# Residue replacements in a minibinder against a TnsA endonuclease domain

The surface covered by the binder was rich in arginine and lysine. It spanned a helical region, neighbouring strands and several loops of the target, a TnsA endonuclease N-terminal domain-containing protein from Rhodobacterales.

Target sequence: MKDDIFNGAGDQPPLPSRATRRIAKRSKYSSRGGIVVQLRGWARPRIVFFESKLEQRVLFLLLARGDLIDLWEQPPSIAYWDDEGRRRTHFFDFLIRLSSGRRVAIAVKPAKRASRIGFVRDLQCIRAAMTKDFADDLVLITDQDFTKAEALNAERYHEFSRSRNEMAFERLSDVVRSMSFPTSVGALAKFLDAGDQSFRTVFIAIYEGLLSVDRTMPIDTDTAVYLGVVR

Starting design, a minibinder of 74 residues: MLTREELYEILKEFFKKYSNYDEVDELIDEEVPPEYHEILSKFLYFLETQSGRITAEELREYWEKFWKEEEEKQ

Co-folded model of the target and the binder:
């Protein structure tokens, strides 16, 4: 707990979204929304917006990366010349920075639509116009690049991390090296015996590298678990 | 068969529901005959490369601009 005298009497609200363009107003038909995010390098939490279910899924997958240092949804656009000589603008969905120092611009688009409009061809023009000052790399992510289970698992990691029990995690970390692998999530949770913290603590340990599973499948009590490479 | 003006009116109704172009494209897939899917999806991408976001008042302007560009490709 930090003393935050400058900002008033209690917990500060999260910082507003960094999005560079206005987010459409909520509609009963739209999948847009926002979540509160705390990245390891951020001094305080920030609201991160998304404008579709696919963007939301990609957001959680990005947030679940162990090497993610920074994330900016709806970063500044870039201008480019398309292959017909027309001036166009491209709006990326995310700009991320990794622990390696690399910055990656991320375009998110349904695979069917990307194919229908020839988006990969346009990406060649966009990539040619992108400077190193903007990003080091450009990646297209579609709904074909991950399973729905994989995205749900990442969302659950985000939710569990917000209510993480540090003592339970330390206890799991201490004992895991004396256990036989493979085992199951359920067996580990039973061994940890931390009530409603048991399952979520095992789940967090998976994403933090202590344990390893097939993340493309739903993670439940029967899921096979291996020792990860991180100690 | 749907005329260009009929397609415009359909899109106008979809934009009352969504502002995200990928979501509007899903409505096109669900509610518009397949023979129009390619050209309408191209229109949505054209919008995406112009402004990122439009108002209902701006839709007609971009619709006309798009068709002018499409005719120039012939």
């Amino acid at each position: 707990m930090k003393d935050d005298i400058f900002n008033g009497a209690g917990d500060q609200p999260p910082l507003p979204s960094r999005a560079t363009r206005r987010i459409a107003k909520r509609s009963k038909y739209s999948s847009r929304g926002g979540i509160v995010v705390q990245l390891r390098g951020w001094a305080r939490p920030r609201i991160v917006f998304f404008e579709s279910k696919l963007e939301q899924r990609v957001l959680f997958l990005l947030l679940a990366r162990g090497d993610l240092i920074d994330l900016w949804e709806q970063p500044p656009s870039i201008a480019y010349w398309d292959d017909e000589g027309r001036r166009r603008t491209h709006f990326f969905d995310f700009l991320i920075r990794l622990s390696s120092g690399r910055r990656v611009a991320i375009a998110v688009k349904p695979a069917k639509r990307a194919s229908r409009i020839g988006f990969v061809r346009d990406l060649q023009c966009i990539r040619a116009a992108m400077t190193k000052d903007f990003a080091d790399d450009l990646v297209l992510i579609t709904d074909q690049d991950f399973t729905k289970a994989e995205a749900l698992n990442a969302e659950r990691y985000h939710e569990f991390s917000r209510s993480r029990n540090e003592m339970a995690f330390e206890r799991l970390s201490d004992v895991v090296r004396s256990m036989s692998f493979p085992t199951s999530v359920g067996a580990l949770a039973k061994f940890l015996d931390a009530g409603d913290q048991s399952f979520r603590t095992v789940f967090i340990a998976i994403y933090e590298g202590l344990l390893s599973v097939d993340r493309t499948m739903p993670i439940d009590t029967d899921t096979a678990v291996y020792l990860g490479v991180v100690r | 068969m749907l005329t260009r003006e009929e397609l415009y009116e359909i899109l106008k109704e979809f934009f009352k529901k969504y502002s995200n172009y990928d979501e509007v494209d899903e409505l096109i897939d669900e509610e518009v005959p397949p023979e129009y899917h390619e050209i309408l999806s191209k229109f949505l991408y054209f919008l995406e490369t112009q402004s990122g976001r439009i108002t209902a008042e701006e839709l007609r302007e971009y619709w006309e601009k798009f068709w002018k560009e499409e005719e120039e490709k012939q």

The structures and binding effects described here, however plausible, were computed and not measured. Each trial made replacements in the best design so far, called the template, and was compared with it.

## Trial 1: E23A, D25Q, Y45M

Given E23A, D25Q and Y45M, the binder was predicted to bind far worse. In the template's helix 2, Glu23 hydrogen-bonded to target Ser31 and Asp25 formed a salt bridge with target Arg116. Tyr45, in helix 3, lay against the target's Ile117 and Phe119 and hydrogen-bonded to its Asp122. The replacements removed both charges and the aromatic ring with its hydroxyl. No reliable complex emerged, and their separate effects remained unknown.

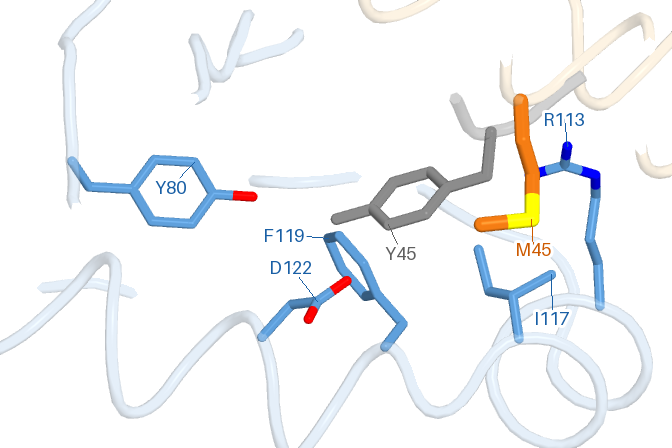
Y45M beside target Ile117, Phe119 and Asp122, with the old side chain gray, the new one orange and target residues blue. These views use one predicted model apiece and draw its polar contacts as dashes; a bond that most other predictions lack is treated as absent in the text.

## Trial 2: T49S, R60K

With T49S and R60K, predicted affinity decreased. Like threonine before it, Ser49 in helix 3 rested against target Arg88 and made a backbone hydrogen bond with target Thr89. Position 60, in helix 4, had no lasting contact with either side chain. Elsewhere, binder Phe46 lost touch with target Arg88 and binder Glu72 lost its salt bridge to target Arg86, suggesting a looser hold on the strands.

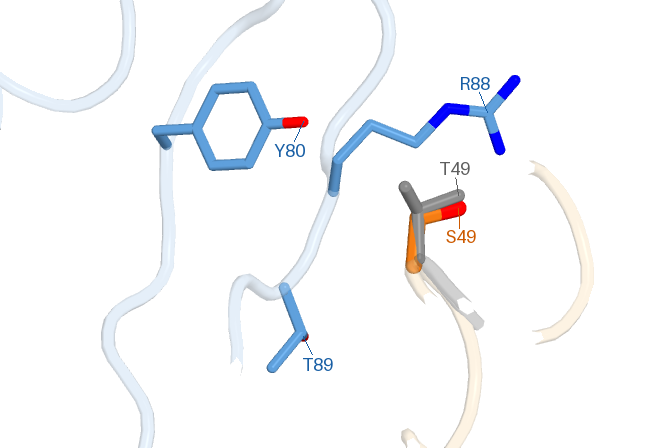
T49S near target Tyr80, Arg88 and Thr89.

## Trial 3: F43A, T49S

When F43A and T49S were tested, the design came out far ahead in predicted binding. Ser49 kept the threonine's contacts, and position 43 in helix 3 made no persistent contact before or after, so the interface did not explain the gain. Removing the bulky ring may have let the binder's helices settle differently, but F43A was never tested alone. Both replacements entered the template.

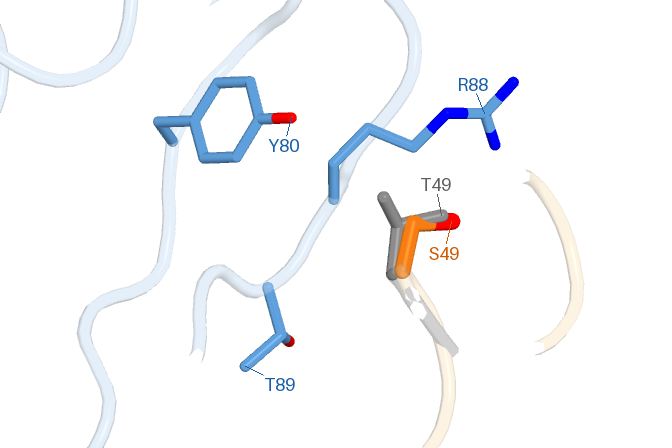
T49S with target Tyr80, Arg88 and Thr89 alongside.

## Trial 4: K16E, L27A

Introducing K16E and L27A left predicted affinity about the same. Neither position, in helices 1 and 2 respectively, engaged the target, which probably explained why a charge reversal and a smaller side chain were tolerated. The template was retained.

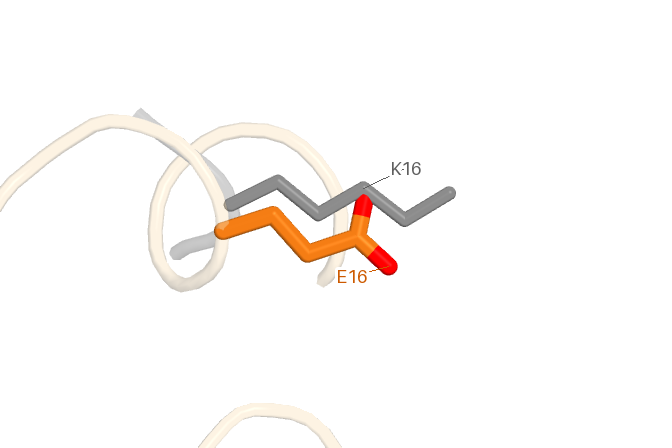
K16E, with no target residue close enough to be drawn.

## Trial 5: F14Y, K16E, L47S

A binder given F14Y, K16E and L47S was expected to bind much like the template, which again stayed in place. Positions 14 and 16 in helix 1 and position 47 in helix 3 made no regular contact with the target, and their more polar or acidic side chains found no new partner.

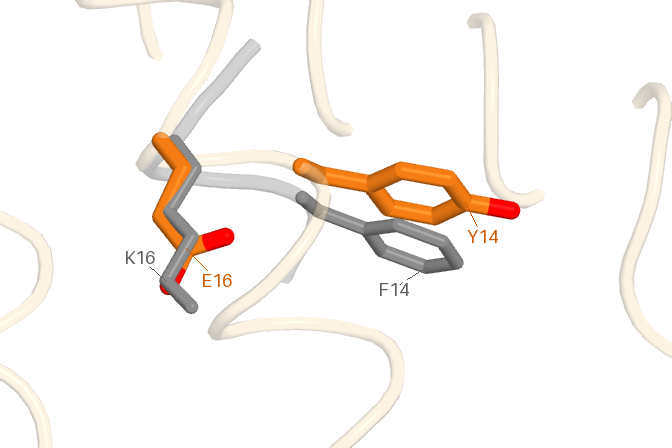
F14Y and K16E, with no target residue within drawing range.

## Trial 6: Y18L, D25Y

Under Y18L and D25Y, computed affinity fell. Binder Tyr18, in a loop, had lain against target Tyr29 and Ser30, whereas leucine only grazed target Ser27. Binder Tyr25 still leaned on target Arg113 but, being uncharged, could not keep the aspartate's salt bridge to Arg116. Either loss could have contributed.

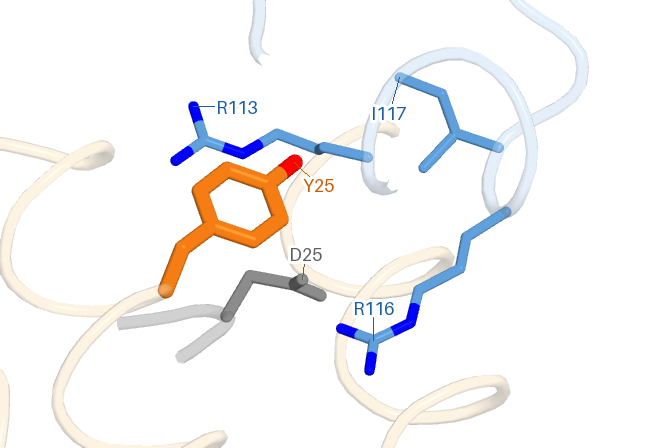
D25Y near target Arg113, Arg116 and Ile117.

## Trial 7: Y21S, Y45L, R53Q

Tested together, Y21S, Y45L and R53Q fell far behind the template in predicted binding, and the binder could not be placed reliably. Its Tyr21, in helix 2, had only brushed target Arg113. Leucine at 45 lacked the hydroxyl that had reached target Asp122. The binder's loop residue Arg53 had paired with target Glu51 and hydrogen-bonded to target Gln74 and the backbone of Arg22; glutamine could offer hydrogen bonds but no salt bridge.

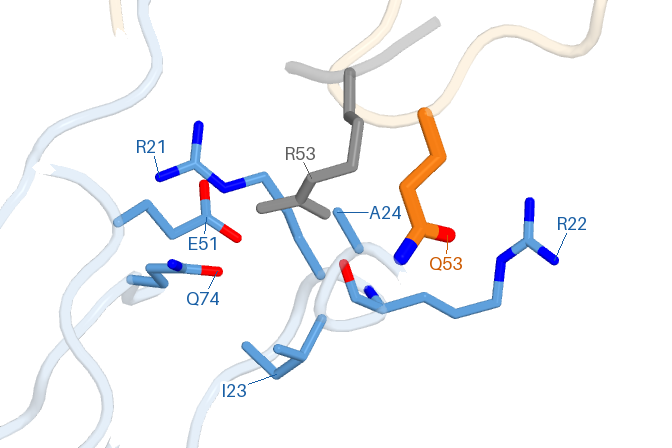
R53Q laid onto the earlier design's pose, near target Arg22, Ala24, Glu51 and Gln74.

## Trial 8: F14Y, K16E, R60K

Introducing F14Y, K16E and R60K lowered predicted affinity. None of these positions held the target, so the contacts offered no explanation. The first two replacements had been tolerated alongside L47S in trial 5, which cast suspicion on R60K, perhaps through an effect on the binder's own fold.

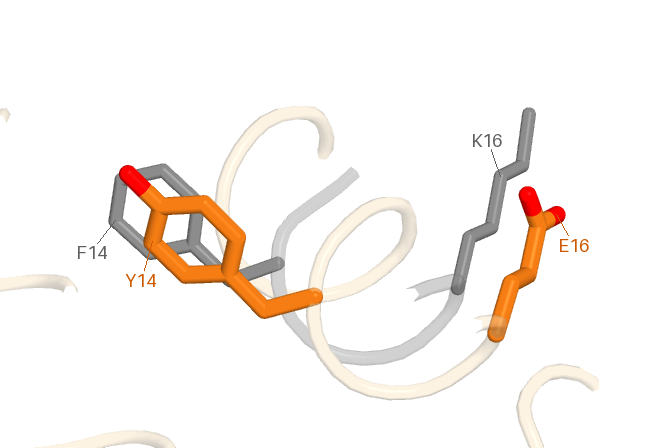
F14Y and K16E, shown without target residues because none lies close enough.

## Trial 9: E48I, E72Y

Given E48I and E72Y, the binder was modelled as binding far worse, with no dependable arrangement on the target. Glu48, in helix 3, had formed salt bridges with target Lys109 and Arg113, and Glu72, in helix 4, with target Arg86. Uncharged, bulky side chains probably suited these basic sites poorly.

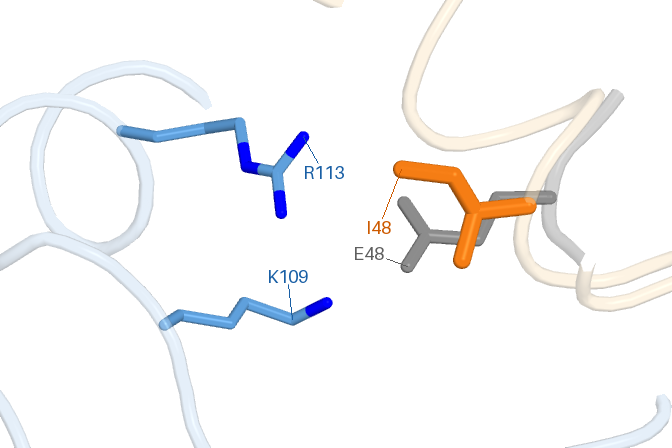
E48I beside target Lys109 and Arg113.

## Trial 10: D22V, E48D, K73H

With D22V, E48D and K73H, predicted affinity dropped sharply and the binding geometry became uncertain. Binder Asp22, in helix 2, had shared target Lys109 and Arg113 with Glu48. Valine removed one acid, while aspartate shortened the other's reach. In helix 4, mostly neutral histidine was a doubtful substitute for Lys73, which had paired with target Glu84.

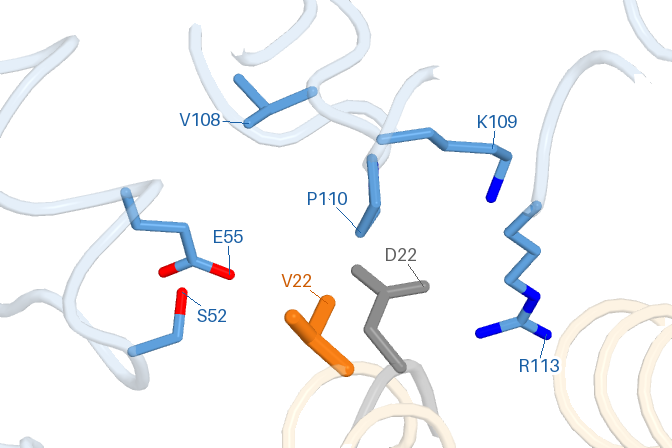
D22V near target Lys109, Pro110 and Arg113.

## Trial 11: E23Y, E48Q, E72D

The design carrying E23Y, E48Q and E72D finished far behind the template in the predictions. Binder Tyr23 still hydrogen-bonded to target Ser31 but lacked the glutamate's bond to Ser30. Gln48, similar in size to glutamate but neutral, merely skimmed target Lys109 and Arg113. Asp72 kept its charge yet lost target Arg86, suggesting that length mattered as well.

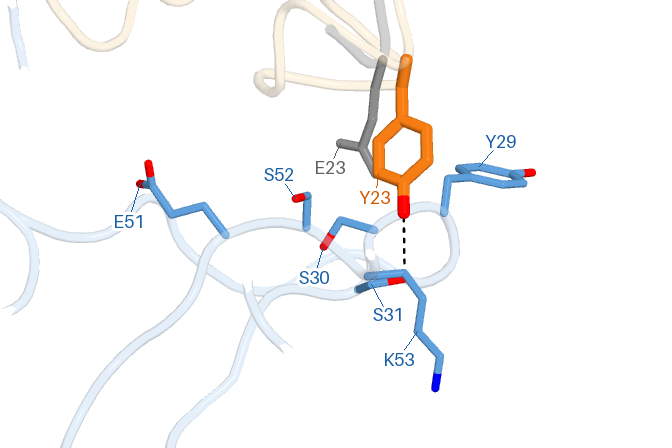
E23Y near target Tyr29, Ser30 and Ser31.

## Trial 12: D22R, S51T, E69V

Introducing D22R, S51T and E69V greatly lowered predicted affinity and left no trustworthy complex. Arginine put a positive charge where the binder's aspartate had faced target Lys109 and Arg113. Valine removed the acid with which Glu69, in helix 4, had bridged target Arg86 and Arg88. The binder's loop residue Ser51 had only grazed target Phe91, so the charge changes seemed the likelier causes.

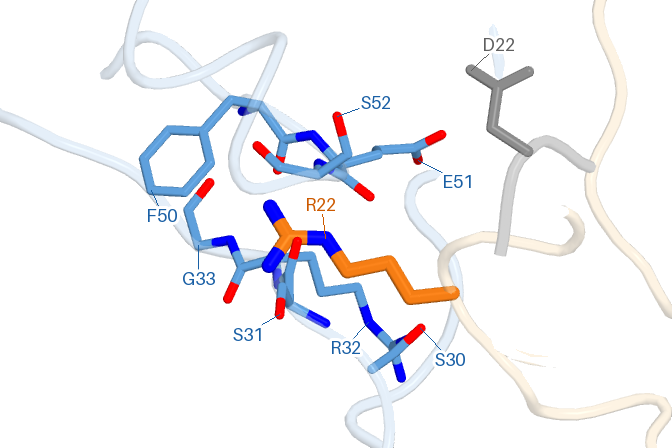
D22R laid onto the earlier design's pose, near target Ser30, Ser31, Glu51 and Ser52.

## Trial 13: L44F, Y45G, K73R

A binder given L44F, Y45G and K73R was predicted to bind far more weakly, and its position could not be established. Leu44, in helix 3, had made only glancing contact with target Arg113, and Arg73 preserved the charge that had paired with target Glu84. Glycine at 45 was the most drastic change, since it removed the side chain covering target Ile117 and Phe119 and tends to destabilize helices.

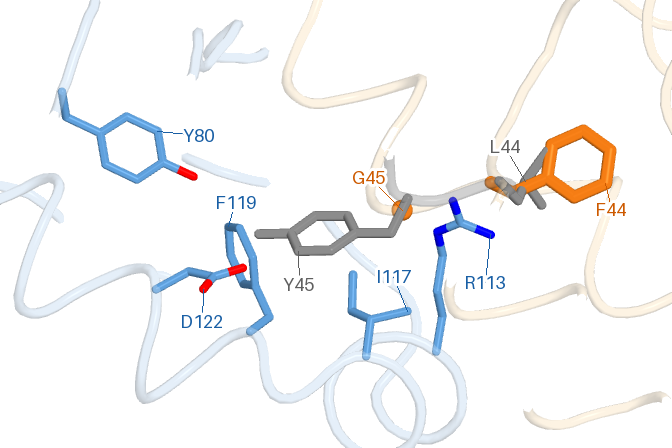
Y45G and L44F near target Arg113, Ile117, Phe119 and Asp122.

## Trial 14: A43F, S51A, R60K

With A43F, S51A and R60K, expected affinity declined steeply. Binder positions 43 and 60 still made no lasting contact, and Ala51 touched target Phe91 as lightly as serine had. Binder Arg53, however, lost its contacts with target Ala24 and the backbone of Arg22. The result fitted an indirect benefit from alanine at 43, although the suspect R60K was also present.

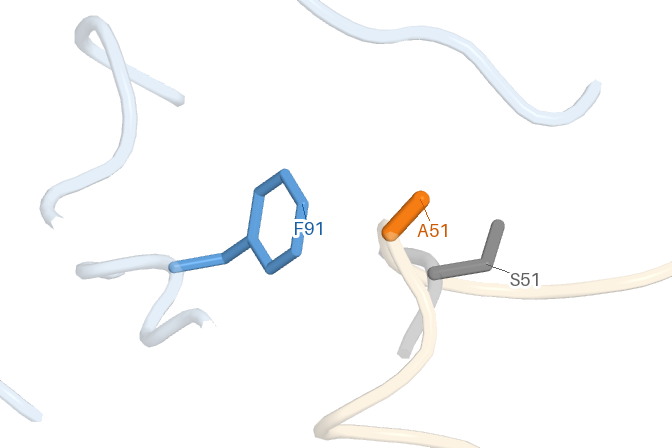
S51A beside target Phe91.

## Trial 15: K17F, E23Y, K73Q

When K17F, E23Y and K73Q were tested, predicted binding fell far below the template's. Binder Lys17, in helix 1, had lain against target Tyr29 and made a backbone hydrogen bond to target Ser27; phenylalanine kept only faint contact. Tyr23 this time made no hydrogen bond to the target's serines, and neutral Gln73 gave up the salt bridge to target Glu84. The larger rings apparently gained little on this loop.

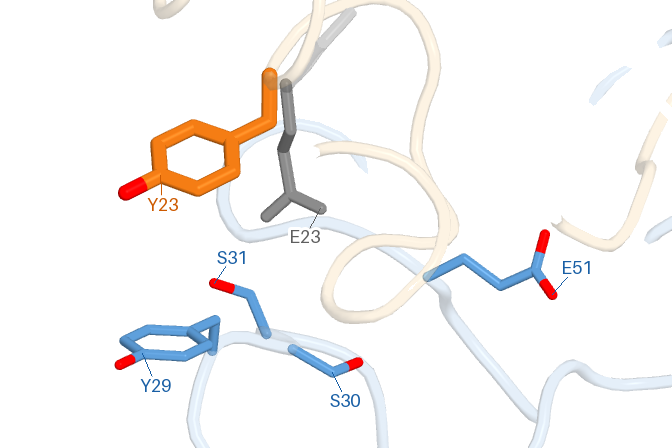
E23Y alongside target Tyr29, Ser30, Ser31 and Glu51.

## Trial 16: S49G, E69K, E72A

Introducing S49G, E69K and E72A reduced computed affinity. Binder Gly49 kept the backbone bond to target Thr89 but no longer rested against Arg88. Lys69 and Ala72 gave up the salt bridges to target Arg86 and Arg88. Binder Tyr45 picked up contacts with target Arg88, which may have softened the loss.

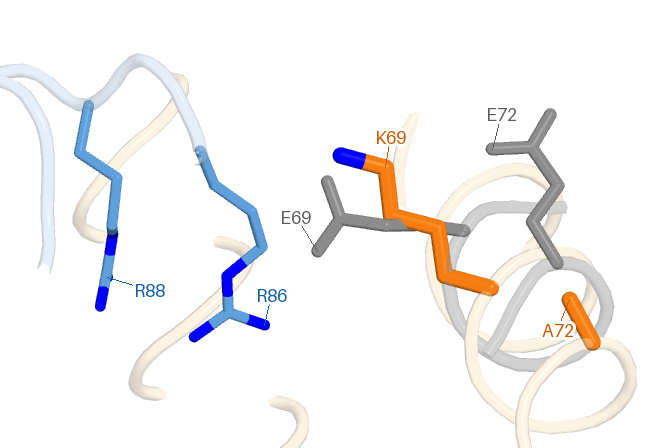
E69K and E72A near target Arg86 and Arg88.

## Trial 17: E30K, S49T, S51A

Given E30K, S49T and S51A, the binder was predicted to bind better. Position 30, in helix 2, remained out of steady contact, Thr49 kept the serine's interactions with target Arg88 and Thr89, and Ala51 still just brushed target Phe91. Binder Asp22 even lost its salt bridge to target Lys109, so the contacts did not account for the gain. All three replacements were carried forward.

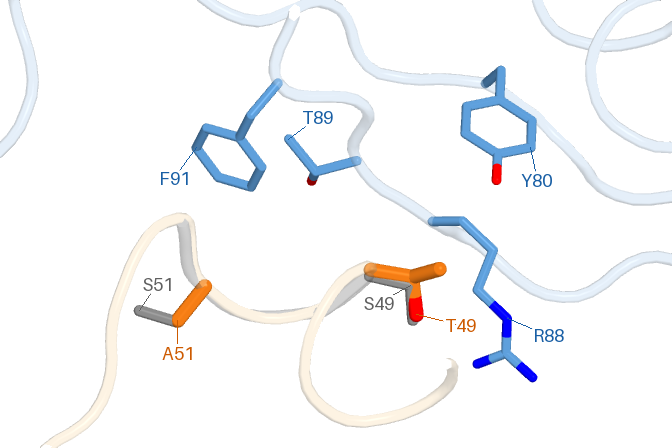
S49T and S51A near target Tyr80, Arg88, Thr89 and Phe91.

## The resulting design

The design from trial 17 was the best overall, with a confidently modelled interface and far better predicted binding than the starting design. It differed from the start by E30K, F43A and S51A, position 49 having returned to threonine.

Final sequence: MLTREELYEILKEFFKKYSNYDEVDELIDKEVPPEYHEILSKALYFLETQAGRITAEELREYWEKFWKEEEEKQ

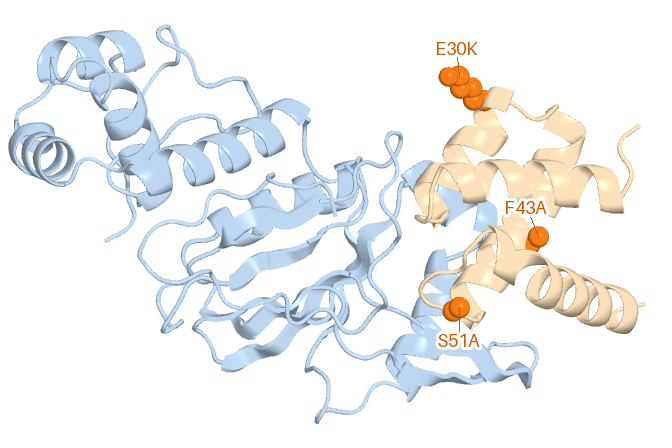
The whole final complex, with the target pale blue, the binder pale orange and the side chains that differ from the start as orange spheres.

## What the predictions favored

Because replacements came in groups, preferences at single positions were inferences. Above all, the predictions favored acids facing the target's basic residues: binder Asp22, Asp25, Asp29 and Glu48 against target Lys109, Lys112, Arg113 and Arg116, and binder Glu69 and Glu72 against target Arg86 and Arg88. Binder Arg53 and Lys73 supplied positive charge opposite target Glu51 and Glu84.

Tyrosine suited binder position 45, its ring meeting target Ile117 and Phe119 and its hydroxyl reaching Asp122. Binder Lys17, Tyr18 and Glu23 held the target loop from Ser27 to Ser31, while threonine or serine at 49 fitted against target Arg88 and bonded through the backbone to Thr89.

The predictions favored alanine at binder position 43, accepted it at 51, and disfavored every design containing R60K, although these positions had little or no contact with the target. At the interface, the changes to avoid were replacing Tyr45, putting tyrosine at 23, and neutralizing, reversing or shortening the acids that faced the target's arginines and lysines.